Ranking antibody variants against a YgiT-type zinc finger protein

The target is a bacterial YgiT-type zinc finger domain-containing protein: MKQCTFCKGTAQEGLSTFTADLGDCIVIIRNVPSHICEQCGETYYTTEVMQQVYRIVQSVRETMSEITVVNYRPAA

The starting antibody Fv, with VH and VL each numbered sequentially: VH: QVQLVQSGAEVKKPGASVKVSCKAFGYDFTDYFIHWVRQAPGQGLEWVGWIFILIGKKNYAQKFQGRVTMTRDTSISTAYMELSRLRSDDTAVYYCARDDMLKQKLDIWGQGTMVTVSS VL: DIQMTQSPSSVSASVGDRVTIACRASESIGSYLNWYQQRPGKAPQLLIYAASTLGSGVPSRFSGSGSGTDFTLTINSLQPEDFATYYCQQVYTMLFTFGGGTKLEIK

Predicted complex (target, then binder):
């Protein structure tokens, strides 16, 4: 278990929702593999997961939708 | 040519704040992360934090949480690191570095900004 | 946090020597390990990323190996310009950590 960087809580493995407001659109990525602090709810990712979140965000920037909701999928 | 150019050296008293700038040239600033890394005289590298330029999401090393703020201004391709409540052991060279997130490497570094904290 | 331990803290070697520098992670980081070179008075420069991939413009005498917890930087046929301090960095988590550095001194 990892110690939270915001509080003294313990972070546990789980799934979380990533949300980013890009100004002209909102991206929501569900079921992101995460480490979630039990006490404060702060969410941490491995680099592999964040790389995939980054790829999804960049892909969504190219759409004409004001809101995009997708499920996390590992890189192929 | 891709480069990062940092603001000049700063001399500060304990308790003050410092804000270091890092201007990007030659690439799409919003596509990358900027990391801040410091090095006290004669010491090793210490990671301070990163900022994802596109959305402004940031993360700091635990020892700096509550004292550091990382921001950016995309209109002038510039990242900032502000460190508050300075003390003498904050004396260091502060580097910014570009993170190619897809390969996870710090491939371009600024020249460094010396921050000296003394009474 | 993942601690990164470099050894040795310093090493002296002659031009033409083969030098190895070790880096150990406190937990498995896969191949999410970078190496940087810092010459005196200069900013660090990327040498190797993903444990074994050479950075752009890096001479082939540098190589990296390892995965999991144990990693090695090797310099074949040491040159005078290789006098520098070398740092490993874990990039497995988004809370990055550098090793303590290894100072390479030319005899």
């Amino acid at each position: 278990m990892k110690q939270c960087t915001f509080c003294k809580g313990t972070a546990q493995e789980g799934l979380s929702t990533f949300t980013a407001d890009l100004g002209d659109c909102i991206v929501i990525i569900r079921n992101v593999p995460s480490h979630i602090c039990e006490q404060c709810g702060e969410t941490y990712y491995t680099t592999e997961v964040m790389q995939q979140v980054y790829r999804i965000v960049q892909s969504v920037r190219e759409t004409m939708s004001e809101i995009t909701v997708v499920n996390y999928r590992p890189a192929a | 040519q891709v480069q990062l150019v940092q603001s000049g050296a700063e001399v500060k008293k304990p308790g003050a704040s410092v804000k270091v700038s890092c201007k990007a040239f030659g690439y799409d600033f919003t596509d990358y992360f900027i990391h801040w890394v410091r090095q006290a005289p004669g010491q090793g590298l210490e990671w301070v934090g990163w900022i994802f330029i596109l959305i402004g999401k940031k993360n700091y090393a635990q020892k700096f949480q509550g004292r550091v703020t990382m921001t950016r201004d995309t209109s002038i391709s510039t990242a900032y690191m502000e460190l508050s409540r300075l003390r003498s052991d904050d004396t260091a060279v502060y580097y910014c570095a570009r993170d190619d997130m897809l390969k996870q490497k710090l491939d371009i570094w600024g020249q460094g900004t010396m921050v000296t904290v003394s009474s | 946090d993942i601690q990164m331990t470099q050894s040795p803290s310093s090493v002296s070697a002659s031009v033409g020597d083969r030098v190895t520098i070790a880096c150990r992670a406190s937990e498995s980081i896969g191949s999410y390990l970078n190496w940087y070179q810092q010459r005196p008075g200069k900013a660090p420069q990327l040498l190797i990323y993903a444990a074994s991939t050479l950075g752009s413009g890096v001479p082939s005498r540098f190589s990296g190996s390892g995965s999991g917890t144990d990693f090695t930087l090797t310099i074949n046929s040491l040159q005078p310009e290789d006098f520098a301090t070398y740092y490993c960095q874990q990039v497995y988590t988004m809370l990055f950590t550098f090793g303590g550095g290894t100072k390479l001194e030319i005899k």

All structures and outcomes here are computed predictions, and none has been checked by experiment.

What does VH Lys57→Glu do to the starting design, our first reference, where this CDR-H2 lysine lies against target Phe18?

Result: The mutant ranks lower, and the model cannot place it reliably on the target. Lysine's long, positively charged side chain probably suits an aromatic neighbour better than a carboxylate does.

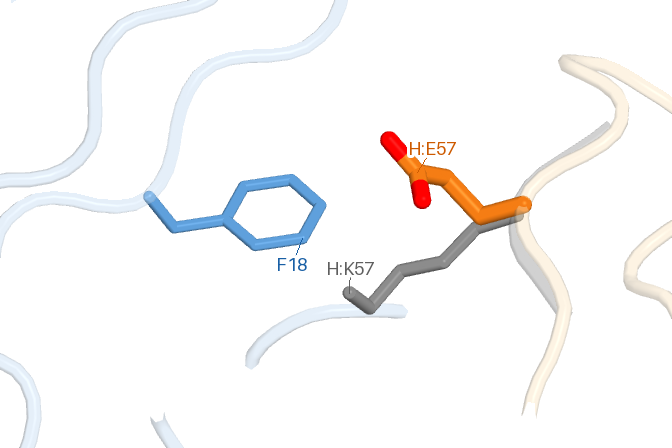
VH Lys57→Glu near target Phe18, overlaid on the reference pose, with the old side chain gray, the new one orange and the target blue. The close-ups each come from a single predicted structure, whose polar contacts are dashed; the text follows the consensus of the predictions, so the two can differ.

VL Met94, in CDR-L3, touches target Thr47 and Met50. How does Met94→Val fare?

Result: Binding is predicted to be weaker, and no dependable pose emerges. Short, branched valine may lack the reach and flexibility that let methionine fit here.

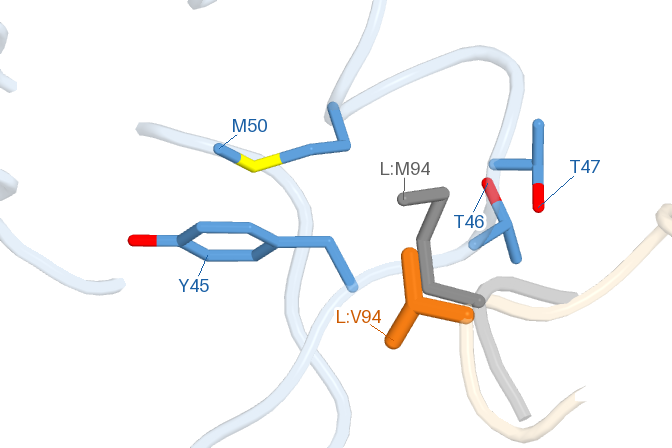
VL Met94→Val with target Tyr45, Thr46, Thr47 and Met50.

What follows from VH Gln104→Ala, which shortens a CDR-H3 residue resting on target Thr47?

Result: This mutant ranks far higher and becomes the reference. Alanine only grazes target Thr47 and Gln51, so added contact does not explain the gain. Glutamine may have crowded the start of the target helix.

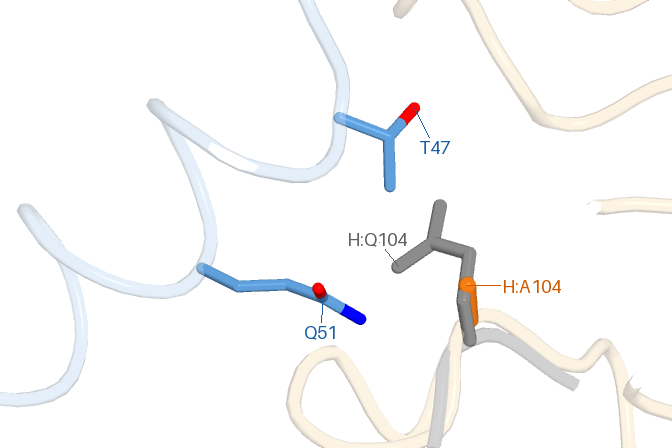
VH Gln104→Ala with target Thr47 and Gln51.

VH Phe52 in CDR-H2 touches target Tyr54, while VH Met101 in CDR-H3 meets target Met50 and Tyr54 and makes a backbone hydrogen bond to Gln51. What about Phe52→Trp together with Met101→Ile?

Result: The pair is predicted to bind more tightly, and both mutations are carried forward. The tryptophan spans target Phe18, Met50, Val53, Tyr54 and Val57. The isoleucine keeps the bond to target Gln51 and the Tyr54 contact, but loses Met50. VL Tyr92 now touches target Thr46, and VL Met94 gains a backbone-to-backbone hydrogen bond with target Tyr45. The larger ring plausibly fills a hydrophobic patch, though neither mutation can be credited alone.

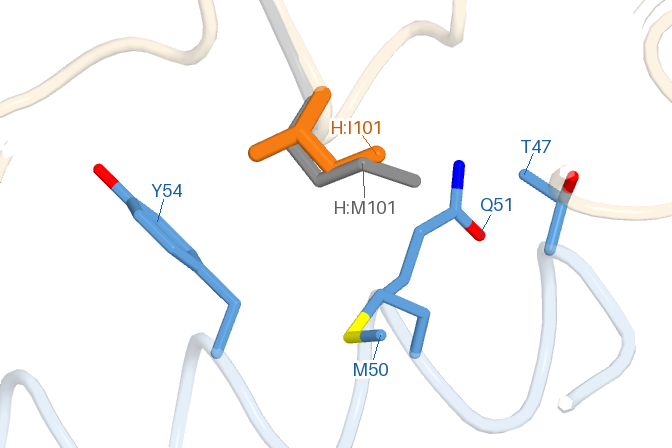
VH Met101→Ile with target Thr47, Met50, Gln51 and Tyr54.

What if VH Trp52→Ile puts an aliphatic side chain on that same patch?

Result: It ranks lower, so tryptophan stays. Isoleucine only brushes target Met50 and Tyr54. VH Phe33 picks up target Tyr54, but VH Trp50, Gln62 and Leu102 lose their respective contacts with target Met50, Thr5 and Tyr54. The patch appears to need a broad ring as well as hydrophobicity.

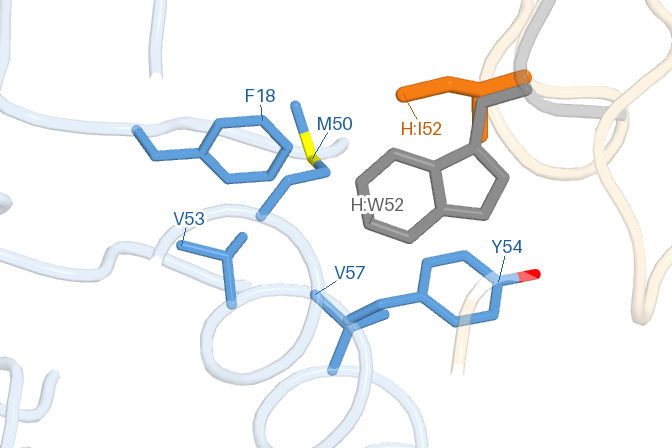
VH Trp52→Ile with target Phe18, Met50, Val53, Tyr54 and Val57.

VH Asp99, in CDR-H3, makes no consistent contact with the target. What does Asp99→Gly do?

Result: By the model, the mutant is more likely to bind, and it becomes the reference. Glycine makes no lasting contact either, but VH Ile101 now nestles against target Met50 and Gln51, and VL Tyr32 reaches target Glu48, while VH Phe33 loses target Met50. The effect seems indirect, perhaps because removing a charged side chain lets the loop settle differently.

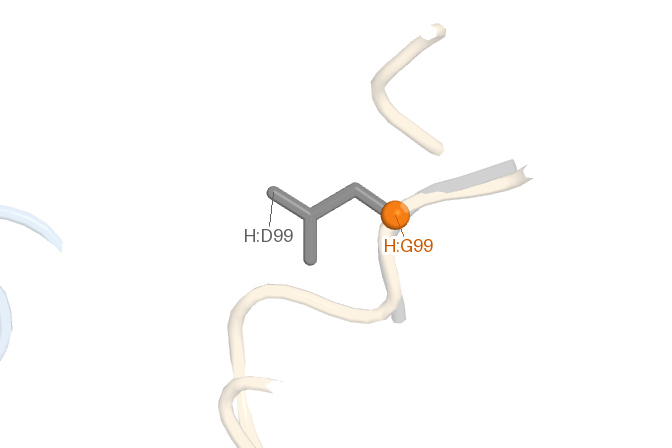
VH Asp99→Gly, with no target residue near enough to draw.

How does VL Phe96→Leu compare, at a CDR-L3 position that just skims target Thr47?

Result: The ranking is about the same, and the reference stands. Leucine has no regular target contact, and the links from VL Tyr92 to target Thr46 and VL Met94 to target Tyr45 disappear without evident cost.

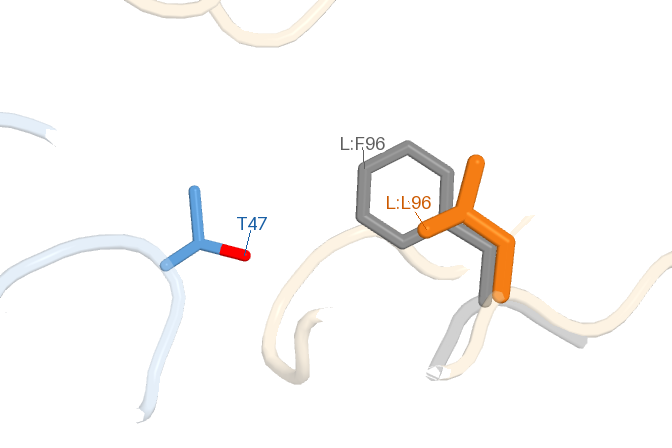
VL Phe96→Leu with target Thr47.

VH Lys103, in CDR-H3, lightly touches target Gln51. What happens when Lys103→Glu reverses its charge?

Result: Predicted binding hardly changes, and the mutation is not kept. Glutamate touches target Gln51 just as lightly, while VL Tyr32 and Tyr92 lose target Glu48 and Thr46, respectively. Charge seems to matter little here.

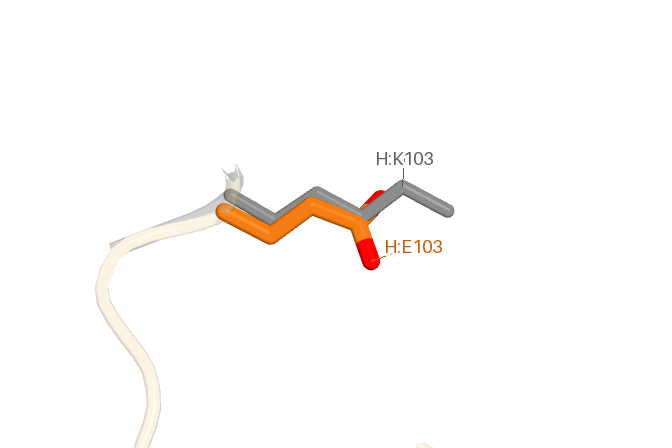
VH Lys103→Glu, with no target residue near enough to draw.

In CDR-H1, VH Thr30 grazes target Arg61. VH Asp31 forms a salt bridge with that arginine, a hydrogen bond to target Gln58 and a backbone hydrogen bond to target Tyr54. What comes of Thr30→Gln with Asp31→Leu?

Result: The mutant ranks about level with the reference, which is retained. Of those contacts, only the backbone bond survives. The lost polar interactions may be worth little because water competes for them.

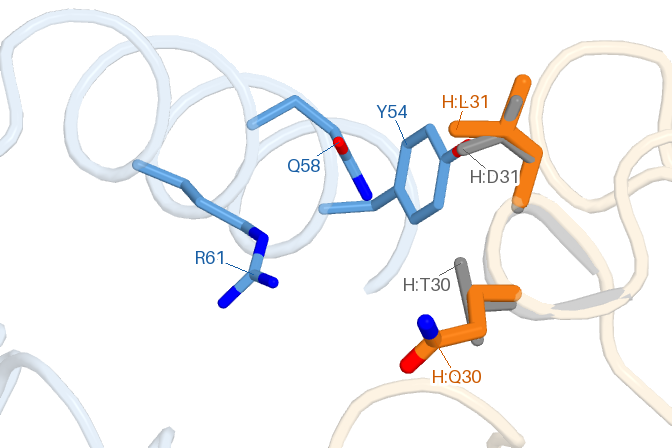
VH Asp31→Leu and Thr30→Gln with target Tyr54, Gln58 and Arg61.

What about VH Leu106→Ser, at a CDR-H3 position without persistent target contact?

Result: The model finds binding about as likely as before, and leucine stays. Serine does not engage the target either, which probably explains the tolerance.

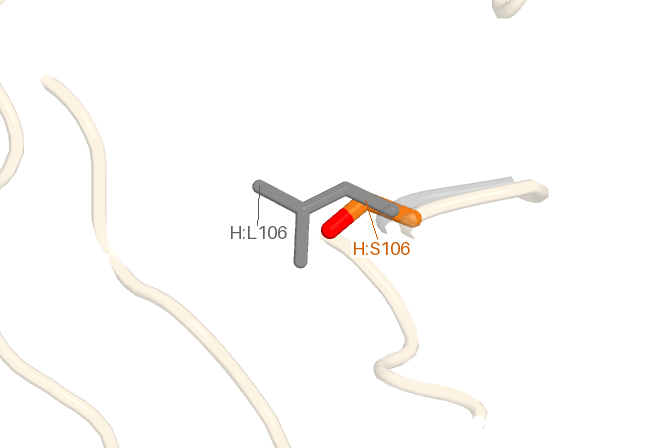
VH Leu106→Ser, with no target residue near enough to draw.

In CDR-L3, VL Val91 makes a backbone hydrogen bond to target Thr47, and VL Met94 bonds to the backbone of target Tyr45 while touching Thr47 and Met50. How do Val91→Ser and Met94→His fare together?

Result: The combination ranks lower and is dropped. Serine preserves its backbone bond, but histidine lies against target Tyr44 and Met50, giving up Tyr45 and Thr47. VH Phe33 regains target Met50, VH Gln62 loses a hydrogen bond to the backbone of target Cys4, and VL Tyr32 loses target Glu48. Given the earlier valine mutant, losing methionine is a plausible cause, though serine may contribute.

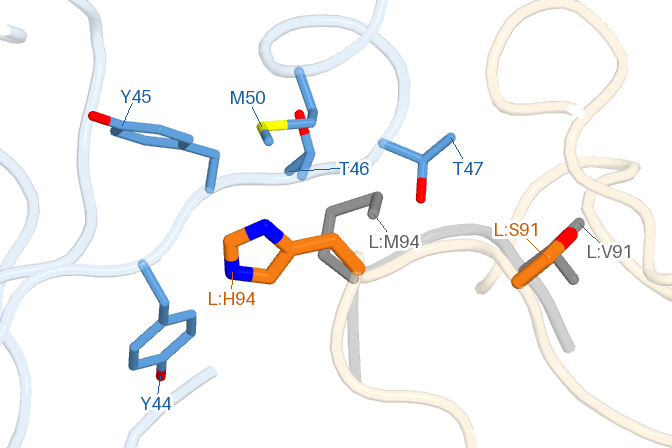
VL Met94→His and Val91→Ser with target Tyr44, Tyr45, Thr46, Thr47 and Met50.

VH Ile55, in CDR-H2, sits against target Phe18, Ala20 and Leu22. What is the effect of Ile55→Tyr?

Result: Predicted binding is far weaker, and the model settles on no trustworthy pose. Tyrosine is probably too bulky, or its hydroxyl too polar, for this nonpolar spot.

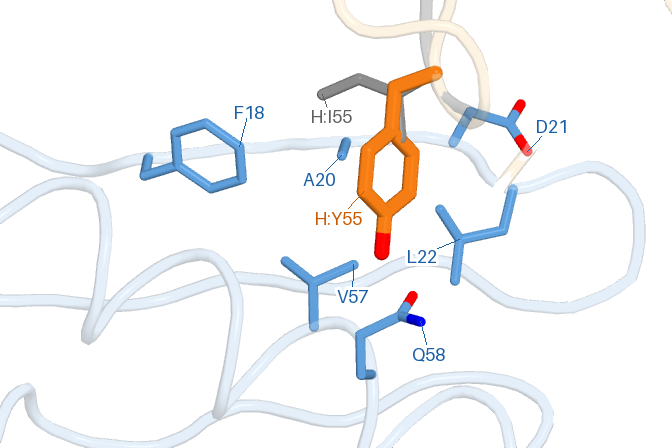
VH Ile55→Tyr overlaid on the reference pose, with target Phe18, Ala20, Asp21, Leu22, Val57 and Gln58.

VH Ile101 touches target Met50, Gln51 and Tyr54. VL Tyr32, in CDR-L1, meets target Thr47 and Glu48 and hydrogen-bonds to Gln51. What if VH Ile101→Phe accompanies VL Tyr32→Met?

Result: This mutant ranks far lower. Phenylalanine keeps isoleucine's contacts and adds target Thr47, whereas methionine retains only Thr47. VH Trp52, Ile55 and Gln62 lose target Val53, Phe18 and Cys4, respectively. The new ring may push the antibody out of position, or the tyrosine's contacts may be missed. The two effects cannot be separated.

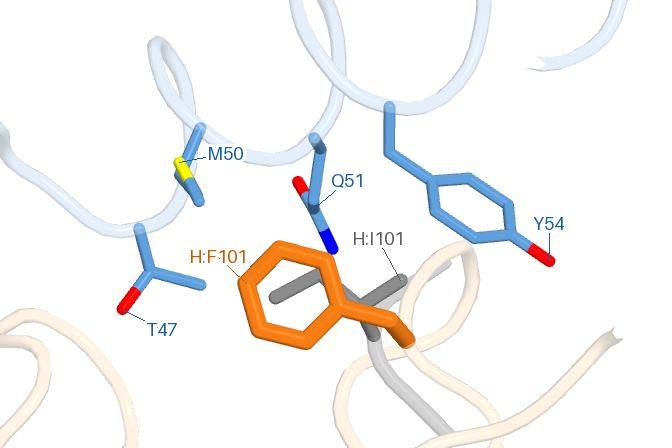
VH Ile101→Phe with target Thr47, Met50, Gln51 and Tyr54.

How does VH Thr30→Glu, at the fringe of target Arg61, combine with VL Tyr32→Trp, which replaces the ring contacting target Thr47, Glu48 and Gln51?

Result: By the model, the pair is less likely to bind. Glutamate forms a salt bridge with target Arg61. Tryptophan covers the same residues as tyrosine but lacks the hydrogen bond to target Gln51, and VH Gln62 loses its bond to target Cys4. Both replacements of VL Tyr32 forfeit the Gln51 bond, suggesting that it matters, although neither is tested alone.

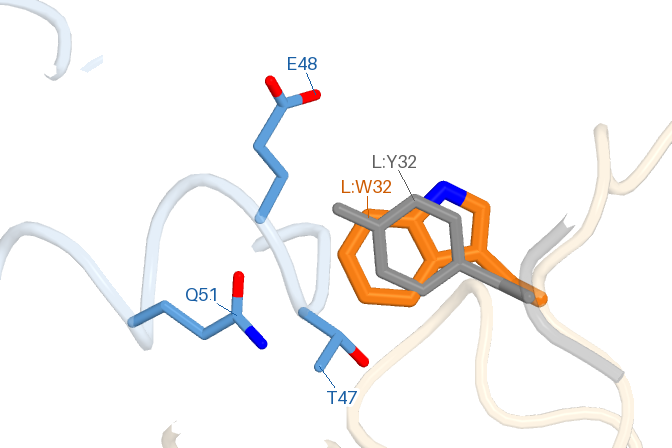
VL Tyr32→Trp with target Thr47, Glu48 and Gln51.

What happens when VL Phe96→His makes the ring that skims target Thr47 more polar?

Result: The ranking is essentially unchanged, and phenylalanine stays. Histidine makes a similarly faint contact, while VH Ile55 loses target Leu22.

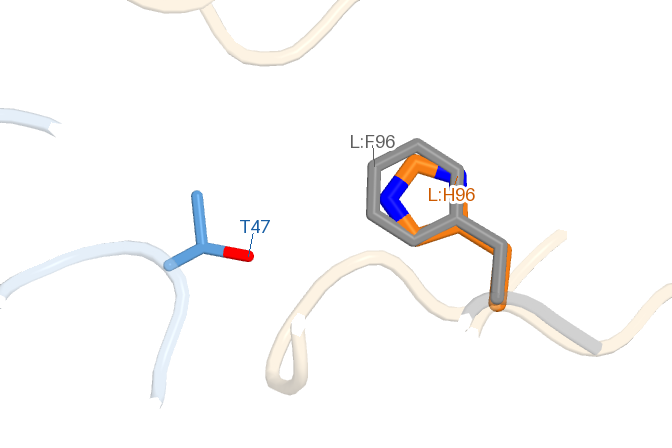
VL Phe96→His with target Thr47.

And if VL Phe96→Asn removes that ring beside target Thr47?

Result: Predicted binding is similar, so the reference holds. Asparagine makes no sustained target contact, and VL Leu95 loses target Thr5. With leucine, histidine and asparagine all tolerated, this position appears to contribute little.

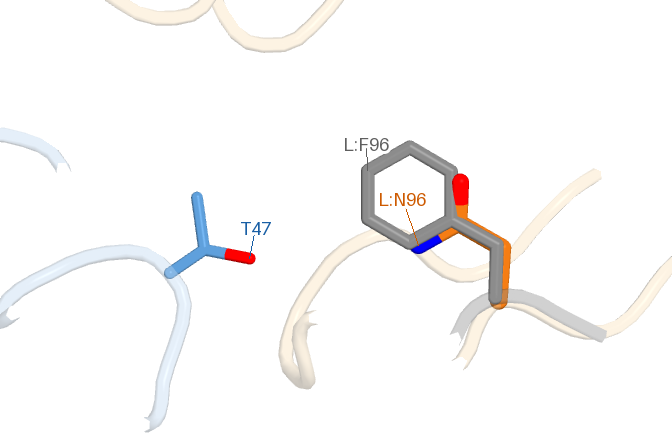
VL Phe96→Asn with target Thr47.

VL Thr93, in CDR-L3, makes a backbone hydrogen bond to target Thr47. How does Thr93→Ser compare?

Result: It ranks about equal and is not adopted. Serine loses the bond and only brushes target Met1, Tyr45, Thr46 and Thr47. The neighbouring backbone bonds may suffice to hold the loop.

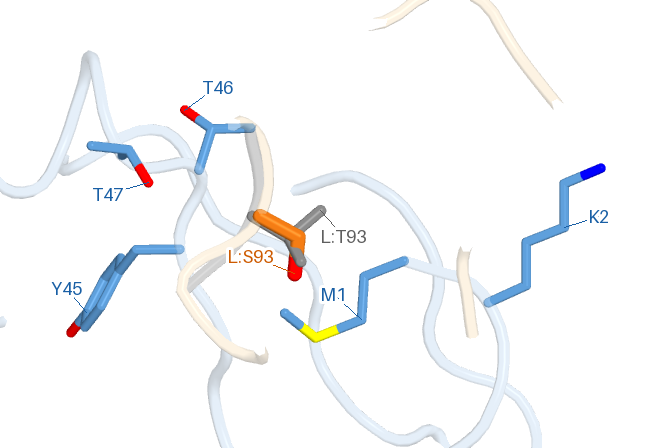
VL Thr93→Ser with target Met1, Lys2, Tyr45, Thr46 and Thr47.

The best design overall ranks far higher than the start and has a confidently predicted interface. It carries VH Phe52→Trp, Asp99→Gly, Met101→Ile and Gln104→Ala: VH: QVQLVQSGAEVKKPGASVKVSCKAFGYDFTDYFIHWVRQAPGQGLEWVGWIWILIGKKNYAQKFQGRVTMTRDTSISTAYMELSRLRSDDTAVYYCARGDILKAKLDIWGQGTMVTVSS VL: DIQMTQSPSSVSASVGDRVTIACRASESIGSYLNWYQQRPGKAPQLLIYAASTLGSGVPSRFSGSGSGTDFTLTINSLQPEDFATYYCQQVYTMLFTFGGGTKLEIK

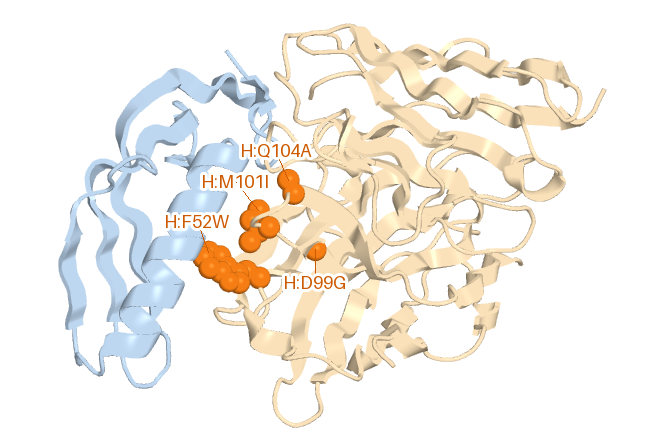
The final complex, with the target pale blue, the antibody pale orange and the side chains that differ from the start as orange spheres.

What does this target want from a binder? The predictions favor hydrophobic cover for target Phe18, Ala20 and Leu22 and the helix face bearing Met50, Val53, Tyr54 and Val57. That means broad tryptophan at VH 52, compact isoleucine at VH 55 and lysine over glutamate at VH 57. In CDR-H3, they favor small residues, glycine at VH 99 and alanine at VH 104, around an aliphatic VH 101, although isoleucine's own contribution is not isolated.

Around target Thr47, the favored design has backbone hydrogen bonds from CDR-L3, flexible methionine at VL 94 and tyrosine at VL 32, whose bond to target Gln51 probably helps. VH 30, 31, 103 and 106 and VL 93 and 96 each tolerate some change.

The predictions argue against tyrosine at VH 55, a small side chain at VH 52 and valine at VL 94. On the less certain evidence of paired mutations, they also disfavor phenylalanine at VH 101, histidine at VL 94 and replacing VL Tyr32. Fit appears to count for more than salt bridges to target Arg61, since a mutant that loses one ranks level and a mutant that adds one ranks lower.